User: The target is the addiction module antidote protein, HigA family, from Nitrospirota bacterium.

Target sequence: MVTIGHLLEHPGVILKEEFMEPLGISQSRLAREIGVSFVRINEIVRRKRGFTPDTAIRVAKYFGNTPQFWLHWQSNYDLQKTLSAHKKEYRRIPSLDHAVGQ

Starting antibody Fv, numbered sequentially along each chain: VH: QVQLVQSGAEVKKPGASVKVSCRASGYTSRAATDSWVRQAPGQGLEWMGWIYAYPPGMDYSQKLQGRVTMTTDTSTNTVYMELRTLQSDDTAVYYCARESLVKSPGGGPGRKHVWGQGTTVTVSS VL: DVVMTQSPLSLPVTLGQPASISCRSSQSLDDFLGFTLLNWFQQGPGQSPRRLIYKASNRASGVPDRFSGSGSGTDFTLKISRVEAEDVGVYYCMQDRYSPPTFGGGTKVEIK

Predicted complex (target, then binder):
């Protein structure tokens, strides 16, 4: 697992700015062509909904990349956000390799 | 109109390290994938690894694991490949390459694959 | 590792005539999305490689339509409909279905 050194954008920003906009693909066109509701695409682009495996597969098939690209982006975004929000709590968790006899 | 410009040729002794840079001019995508490929004199192509800027990630050839590090500097659009503990059989031309998404003539997704000019690394005692 | 075997190793051609290069993989390159992850590259004398074909049959941007790729599973073909002088060089197939990506040994195309 690669360590993230900077704050990731939500994967919906990447979908909009790196895939849809350069190709001139609207939210309604994408939703129609991959067989999902407009609301699902709109909420992803607006950073209100994450990629599920189903969405990742459909989007990857359409754009010709991989479902793993979208899911890895989503999971790294979620991890970074969660770590940032609860940093002190996680720092208090003991490591097993330090625990025995102490 | 993306161009990849690599750093200049290097001559190294066995045991040294080399760090080759690859700077992209023009369009840059946060979803682009960079790779490094080398070619020993008179030989075919050998994949060395991939690197991604967003999210950061890399995958190295098992043969080179432990000796190679690939990094990015997104502020300068530059990718680096460092190869340590050089041996004479590391003498090669080292290429960077970038794949990015483009609009096909039919209006759907297409692919553009651009290579740097190559960097000759000579390892001799 | 997936072994990529090209034939022929050397291909003398006549300008204006067709040429055909074969590539075989030790494993199927078809993926679960229906893509076939086979690439063709061309490297002219003293030049960097360039990608001609991706996903077995798609021409990369800027590649002339005299180049075409075909095949699926384990058997693949690159065709040049009419060879031009600039087509000399070494052609490589490469699979990126499995890690690590691997190249074929190359086919040298030269004008006879």
């Amino acid at each position: 697992m690669v360590t993230i050194g900077h704050l990731l954008e939500h994967p919906g920003v990447i979908l909009k700015e790196e895939f849809m906009e350069p190709l001139g693909i609207s939210q309604s066109r994408l939703a129609r062509e991959i067989g999902v509701s407009f609301v699902r695409i709109n909420e992803i682009v607006r950073r209100k909904r994450g990629f599920t495996p189903d969405t990742a597969i459909r989007v990857a098939k359409y754009f010709g990349n991989t479902p793993q690209f979208w899911l890895h982006w989503q999971s790294n975004y979620d991890l970074q956000k969660t770590l940032s929000a609860h940093k002190k709590e996680y720092r208090r968790i003991p490591s097993l390799d330090h625990a025995v006899g102490q | 109109q993306v161009q990849l410009v690599q750093s200049g040729a290097e001559v190294k002794k066995p045991g040294a390290s080399v760090k080759v840079s690859c700077r992209a001019s023009g369009y840059t995508s946060r979803a682009a994938t960079d790779s490094w490929v080398r070619q020993a004199p008179g030989q075919g192509l050998e994949w060395m690894g991939w690197i991604y800027a967003y999210p950061p990630g890399m995958d190295y050839s098992q043969k080179l694991q432990g000796r190679v590090t690939m990094t990015t500097d997104t502020s300068t659009n530059t990718v680096y490949m460092e190869l340590r503990t050089l041996q004479s059989d590391d003498t090669a031309v080292y290429y960077c390459a970038r794949e990015s998404l483009v609009k096909s003539p039919g209006g759907g997704p297409g692919r553009k694959h651009v290579w740097g000019q190559g960097t000759t690394v000579t390892v001799s005692s | 590792d997936v072994v990529m075997t090209q034939s022929p190793l050397s291909l003398p051609v006549t300008l204006g005539q067709p040429a055909s290069i074969s590539c075989r993989s030790s494993q199927s390159l078809d993926d679960f999305l229906g893509f076939t992850l086979l690439n063709w590259f061309q490297q002219g004398p003293g030049q960097s490689p360039r990608r001609l074909i991706y996903k077995a049959s798609n021409r990369a941007s800027g590649v002339p339509d005299r180049f075409s790729g075909s095949g699926s599973g384990t058997d693949f073909t690159l065709k040049i409909s009419r060879v031009e002088a600039e087509d000399v060089g070494v052609y490589y197939c490469m699979q990126d279905r499995y890690s690590p990506p691997t190249f074929g040994g190359g086919t040298k195309v030269e004008i006879k």

All structures and binding effects here are computed rather than measured, and may be mistaken.

The first candidate is light Phe32 to Leu, in CDR-L1, where the ring rests on target Pro67. What happens?

Reply: Predicted binding is about the same, so the starting design remains the parent. Leucine makes no lasting target contact, which suggests the ring contributes little.

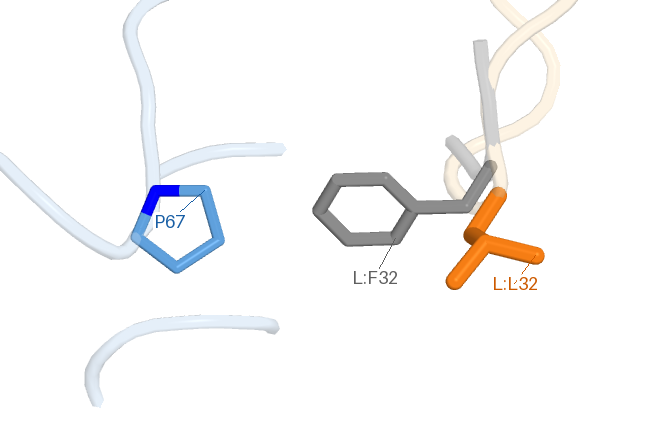
Light Phe32 to Leu near target Pro67, with the old side chain gray, the new one orange and target residues blue. The close-ups each come from a single predicted structure, whose polar contacts are dashed; only those that persist from model to model count as bonds in the text.

User: What about light Phe35 to Leu? This ring lies against target Lys61 and Gly64.

Reply: That is predicted to impair binding, and the parent stays. The complex has no reliable pose, so the new contacts are unknown. A flat ring may cover this surface better than a branched side chain.

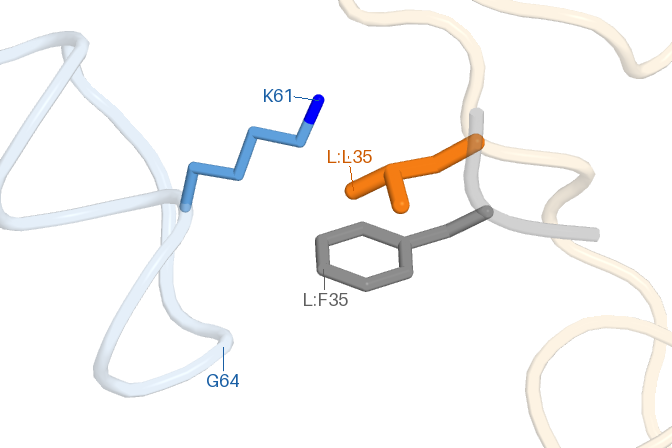
Light Phe35 to Leu, with target Lys61 and Gly64.

User: Next are heavy Ala31 to Ser and light Lys55 to Ser. The alanine sits against target Phe19 and Phe69, and the lysine hydrogen-bonds to target Gly64's backbone.

Reply: The pair is predicted to impair binding greatly and is dropped. No trustworthy pose emerges. A hydroxyl may suit the aromatic patch poorly, and serine is probably too short to replace lysine, but the effects cannot be separated.

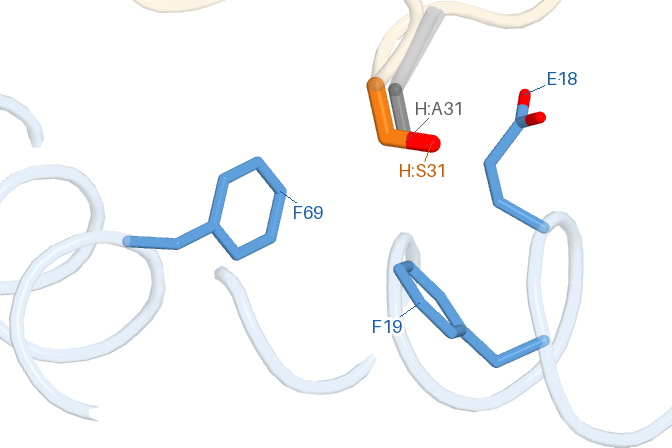
Heavy Ala31 to Ser, with target Glu18, Phe19 and Phe69.

User: And heavy Pro55 to Ile, in CDR-H2? The proline touches target Leu8, Trp73 and Asn76.

Reply: This is predicted to improve binding and becomes the parent. Isoleucine contacts target Leu8, Phe69, His72 and Trp73, probably filling this largely nonpolar patch better. Heavy Tyr52 also settles against target Phe69 and His72, while light Phe32 leaves target Pro67.

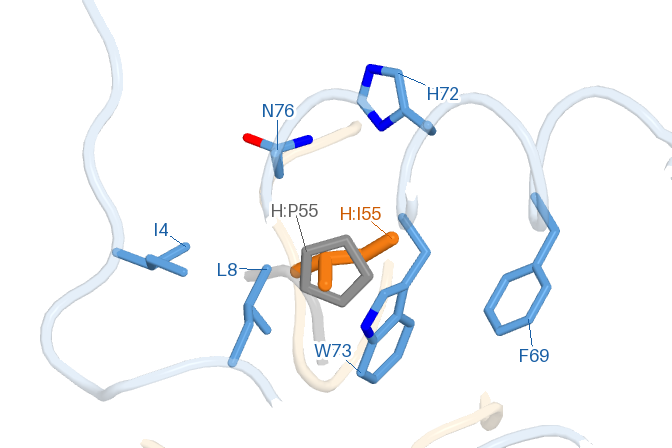
Heavy Pro55 to Ile, with target Leu8, Phe69, His72, Trp73 and Asn76.

User: Consider heavy Ser29 to Asp with heavy Arg30 to Leu, in CDR-H1. The serine hydrogen-bonds to target Glu18, while the arginine touches target Ile14 and forms salt bridges with target Glu17 and Glu18.

Reply: Together they are predicted to impair binding severely, so neither is kept. Leucine touches target Glu18 and Trp73 but cannot form salt bridges, and aspartate puts a negative charge beside that glutamate. Both plausibly mismatch this acidic patch.

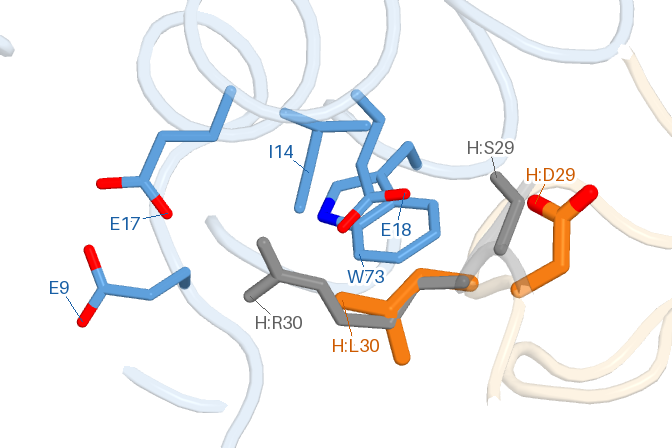
Heavy Ser29 to Asp and Arg30 to Leu, with target Ile14, Glu17, Glu18 and Trp73.

User: How about heavy Gly57 to Ala with heavy Arg111 to Phe? The glycine has no stable contact, and the arginine, in CDR-H3, hydrogen-bonds to target Gly64's backbone.

Reply: The combination is predicted to improve binding, and both enter the parent. Alanine reaches target His72, and phenylalanine lies on target Gly64 and Asn65. Heavy Tyr52 gains a hydrogen bond to target Phe69's backbone. Added packing may outweigh the arginine's lost bond, though either substitution could be responsible.

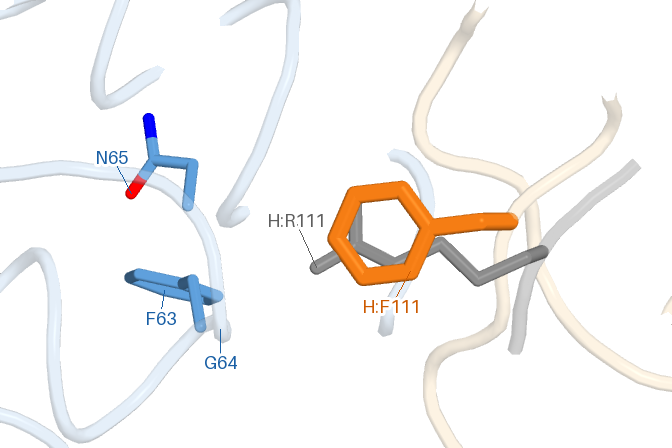
Heavy Arg111 to Phe, with target Phe63, Gly64 and Asn65.

User: Light Leu33 touches target Pro67, and its backbone hydrogen-bonds to target Lys61. What does Leu33 to Ile do?

Reply: It leaves predicted binding essentially level and is not adopted. The proline contact goes, but the backbone bond, which needs no particular side chain, survives.

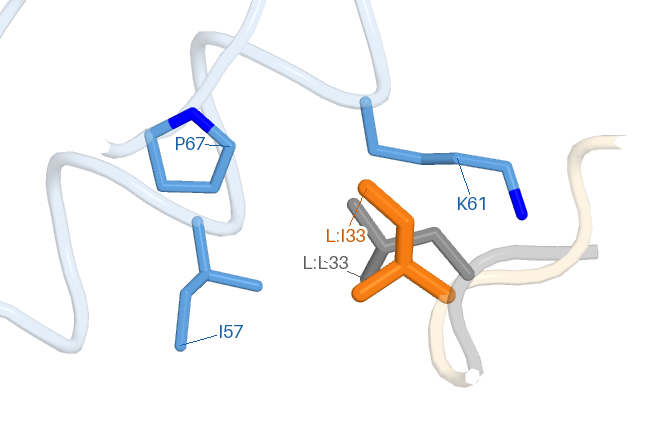
Light Leu33 to Ile, with target Ile57, Lys61 and Pro67.

User: Now take heavy Pro109 to Met with light Lys55 to Asn. The proline grazes target Leu23 and Phe63, and the lysine bonds to target Gly64's backbone.

Reply: These are predicted to impair binding, so the parent stands. Neither new residue holds a target contact, and CDR-H3 contacts shift, with heavy Lys103 leaving target Leu23. Losing the lysine's bond or the proline's stiffness could explain it.

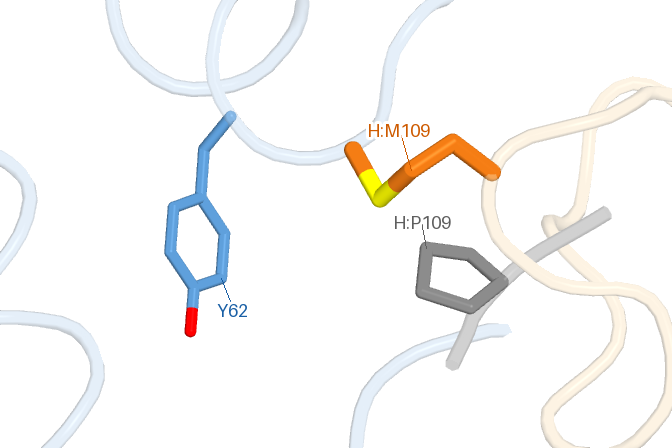
Heavy Pro109 to Met near target Tyr62, with the old binder superimposed on the new pose.

User: What of heavy Tyr54 to His? The tyrosine contacts target His6 and Trp73, with a backbone hydrogen bond to the former.

Reply: No real change in binding is predicted, and tyrosine stays. Histidine keeps only the contact with target Trp73, so the interactions with target His6 look dispensable.

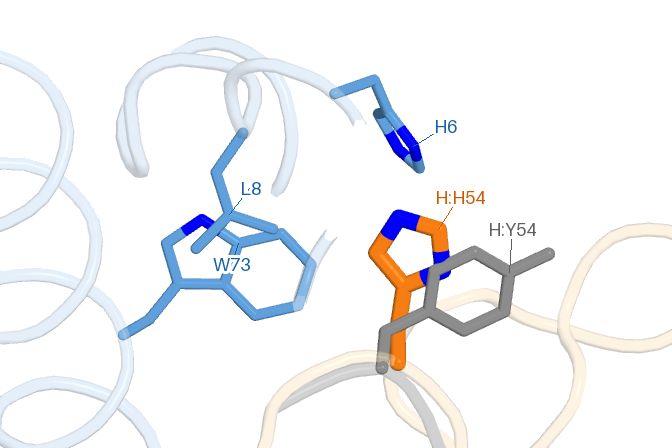
Heavy Tyr54 to His, with target His6, Leu8 and Trp73.

User: Another candidate pairs heavy Ser29 to Arg with heavy Ile55 to Trp. The serine bonds to target Glu18, and the isoleucine rests on target His72 and Trp73.

Reply: It is predicted to impair binding and is set aside. Arginine forms a salt bridge with target Glu18 and touches target Pro22, while tryptophan contacts target Leu8, His72 and Trp73. However, heavy Tyr52 loses its bond to target Phe69 and its contact with target His72. Tryptophan may crowd its neighbors, though arginine could share the blame.

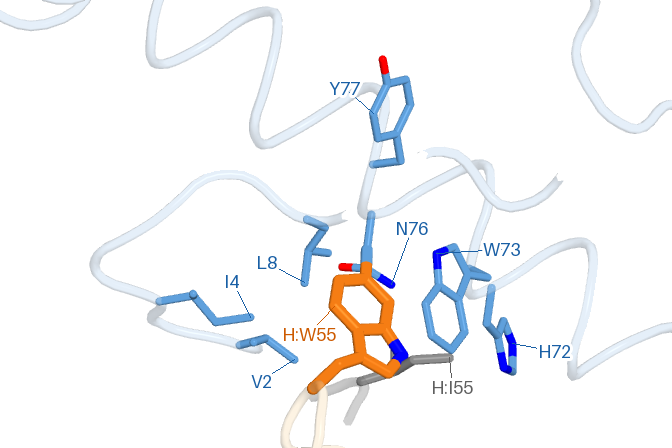
Heavy Ile55 to Trp, with target Leu8, His72, Trp73 and Asn76.

User: What follows from heavy Ala53 to Pro with heavy Lys103 to Pro? The alanine has no steady contact, and the lysine touches target Leu23.

Reply: This pair is predicted to improve binding and gives the new parent. Heavy Pro103 nestles against target Phe19, Leu23 and Phe63, while heavy Pro53 makes no lasting contact. Heavy Leu101 moves from target Phe19 to Asn65 and Phe69, its backbone bonding to the asparagine. Nonpolar packing or stiffer loops may help, but neither proline is tested alone.

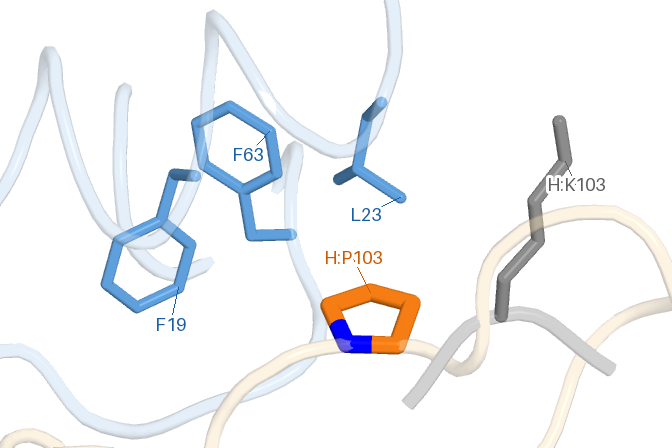
Heavy Lys103 to Pro, with target Phe19, Leu23 and Phe63, and the old binder superimposed on the new pose.

User: And heavy Arg30 to Ala with heavy Pro56 to Thr? Besides its salt bridges, the arginine touches target Ile14 and Trp73. The proline meets target Val2 and Asn76.

Reply: They are predicted to impair binding and are discarded. Alanine retains only target Trp73. Threonine touches target Met1 and hydrogen-bonds with target Val2 and Asn76. The missing salt bridges are a likely cause, although the pairing leaves that uncertain.

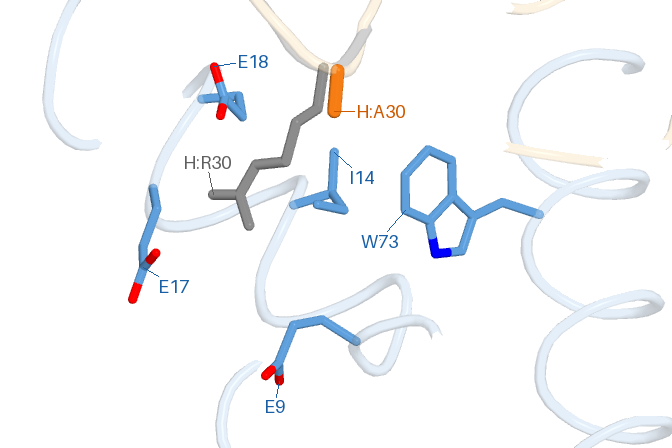
Heavy Arg30 to Ala, with target Ile14, Glu17, Glu18 and Trp73.

User: How does light Leu33 to Ile fare in this parent? Leucine still contacts target Lys61 and Pro67.

Reply: Again predicted binding hardly moves, and leucine stays. Isoleucine keeps the backbone bond and leans on target Lys61 instead of Pro67, apparently an even trade.

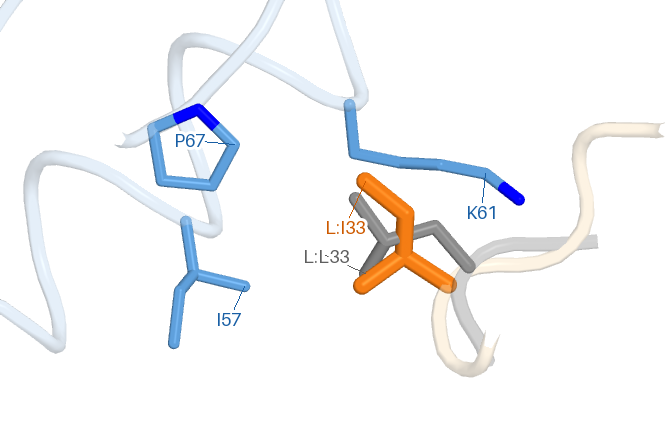
Light Leu33 to Ile in this parent, with target Ile57, Lys61 and Pro67.

User: Next come heavy Pro56 to Gly and light Leu29 to Val. The proline touches target Val2 and Asn76, while the leucine has no steady contact.

Reply: Binding is predicted to be similar, so neither carries forward. Glycine only brushes target Val2 and Ile4, and valine stays off the target. The proline's packing seems to matter little.

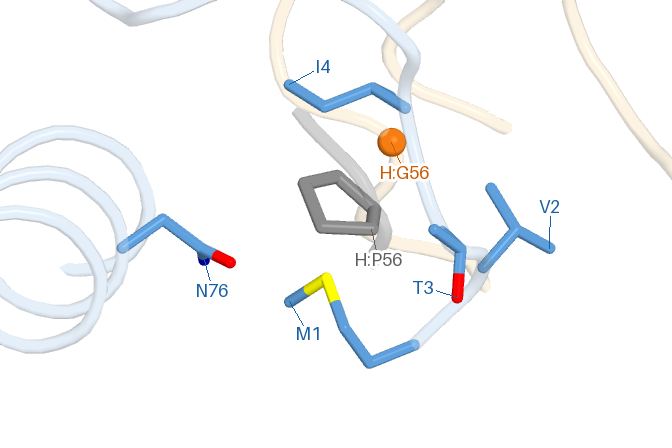
Heavy Pro56 to Gly, with target Val2, Ile4 and Asn76.

User: What about heavy Lys112 to Pro, at a CDR-H3 position without stable target contacts?

Reply: Predicted binding holds steady, and the parent is retained. Proline does not engage the target either, and the loop appears to tolerate it.

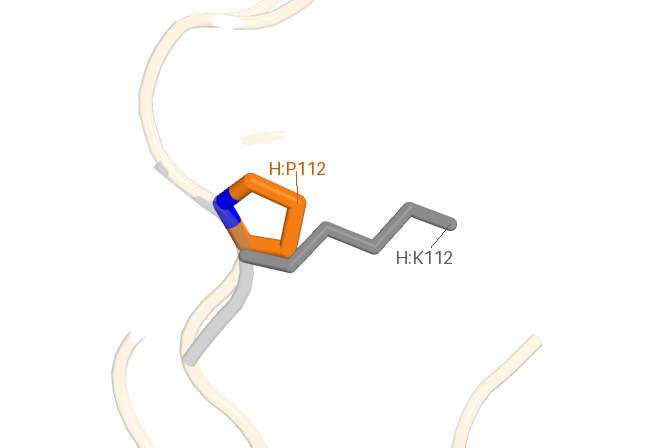
Heavy Lys112 to Pro, with no target residue near enough to show.

User: Suppose heavy Lys112 to Pro comes with light Phe32 to Asp. Neither old residue now holds a target contact.

Reply: The prediction again shows little change in binding, and neither is kept. Both new residues stay clear of the target, probably why the added charge is tolerated.

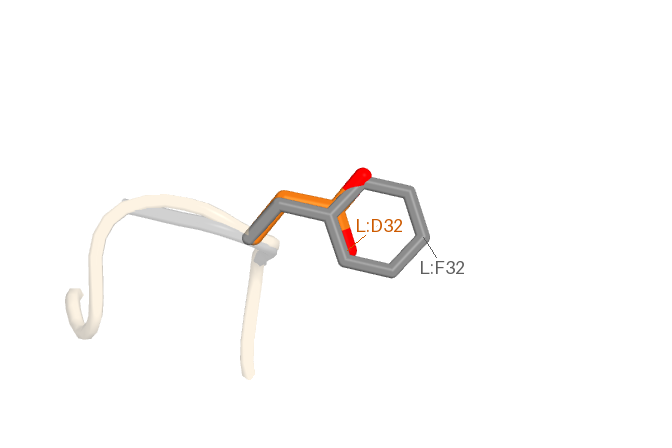
Light Phe32 to Asp, with no target residue close by.

User: And heavy Ala32 to Val with heavy His113 to Leu? These also lack steady contacts.

Reply: Binding is predicted to stay about level, leaving the parent in place. Neither new side chain engages the target, and nearby contacts reshuffle without evident gain.

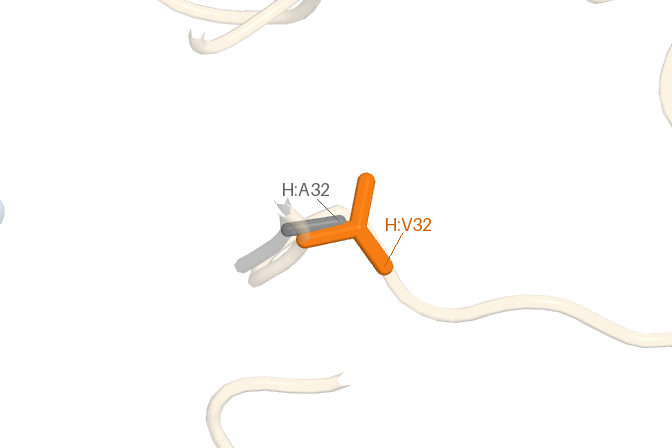
Heavy Ala32 to Val, with no target residue within range.

User: Which design is best overall, and what does this target want?

Reply: The best carries heavy Ala53 to Pro, Pro55 to Ile, Gly57 to Ala, Lys103 to Pro and Arg111 to Phe, with the light chain unchanged. It is predicted to bind far better than the start, with a confidently modelled interface.

Its sequence: VH: QVQLVQSGAEVKKPGASVKVSCRASGYTSRAATDSWVRQAPGQGLEWMGWIYPYIPAMDYSQKLQGRVTMTTDTSTNTVYMELRTLQSDDTAVYYCARESLVPSPGGGPGFKHVWGQGTTVTVSS VL: DVVMTQSPLSLPVTLGQPASISCRSSQSLDDFLGFTLLNWFQQGPGQSPRRLIYKASNRASGVPDRFSGSGSGTDFTLKISRVEAEDVGVYYCMQDRYSPPTFGGGTKVEIK

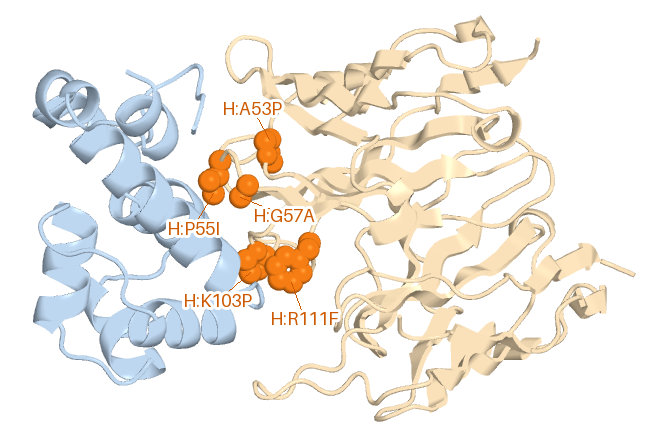
The whole final complex, with the target pale blue, the binder pale orange and the changed side chains as orange spheres.

The predictions favor nonpolar packing around target Phe69, His72 and Trp73, with a medium, branched side chain at heavy 55 supported by heavy Ala31, Tyr52 and Ala57. They also favor heavy Pro103 against target Phe19, Leu23 and Phe63, and heavy Ser29 and a positive Arg30 facing the acidic patch at target Glu17 and Glu18. Around target Lys61 and Gly64, they favor rings at light 35 and heavy 111, plus light Lys55's hydrogen bond.

They argue against replacing light Phe35 with leucine. More tentatively, since these substitutions come in pairs, they disfavor removing heavy Arg30, placing an acid beside target Glu18, shortening light Lys55, making heavy 31 polar or putting tryptophan at heavy 55.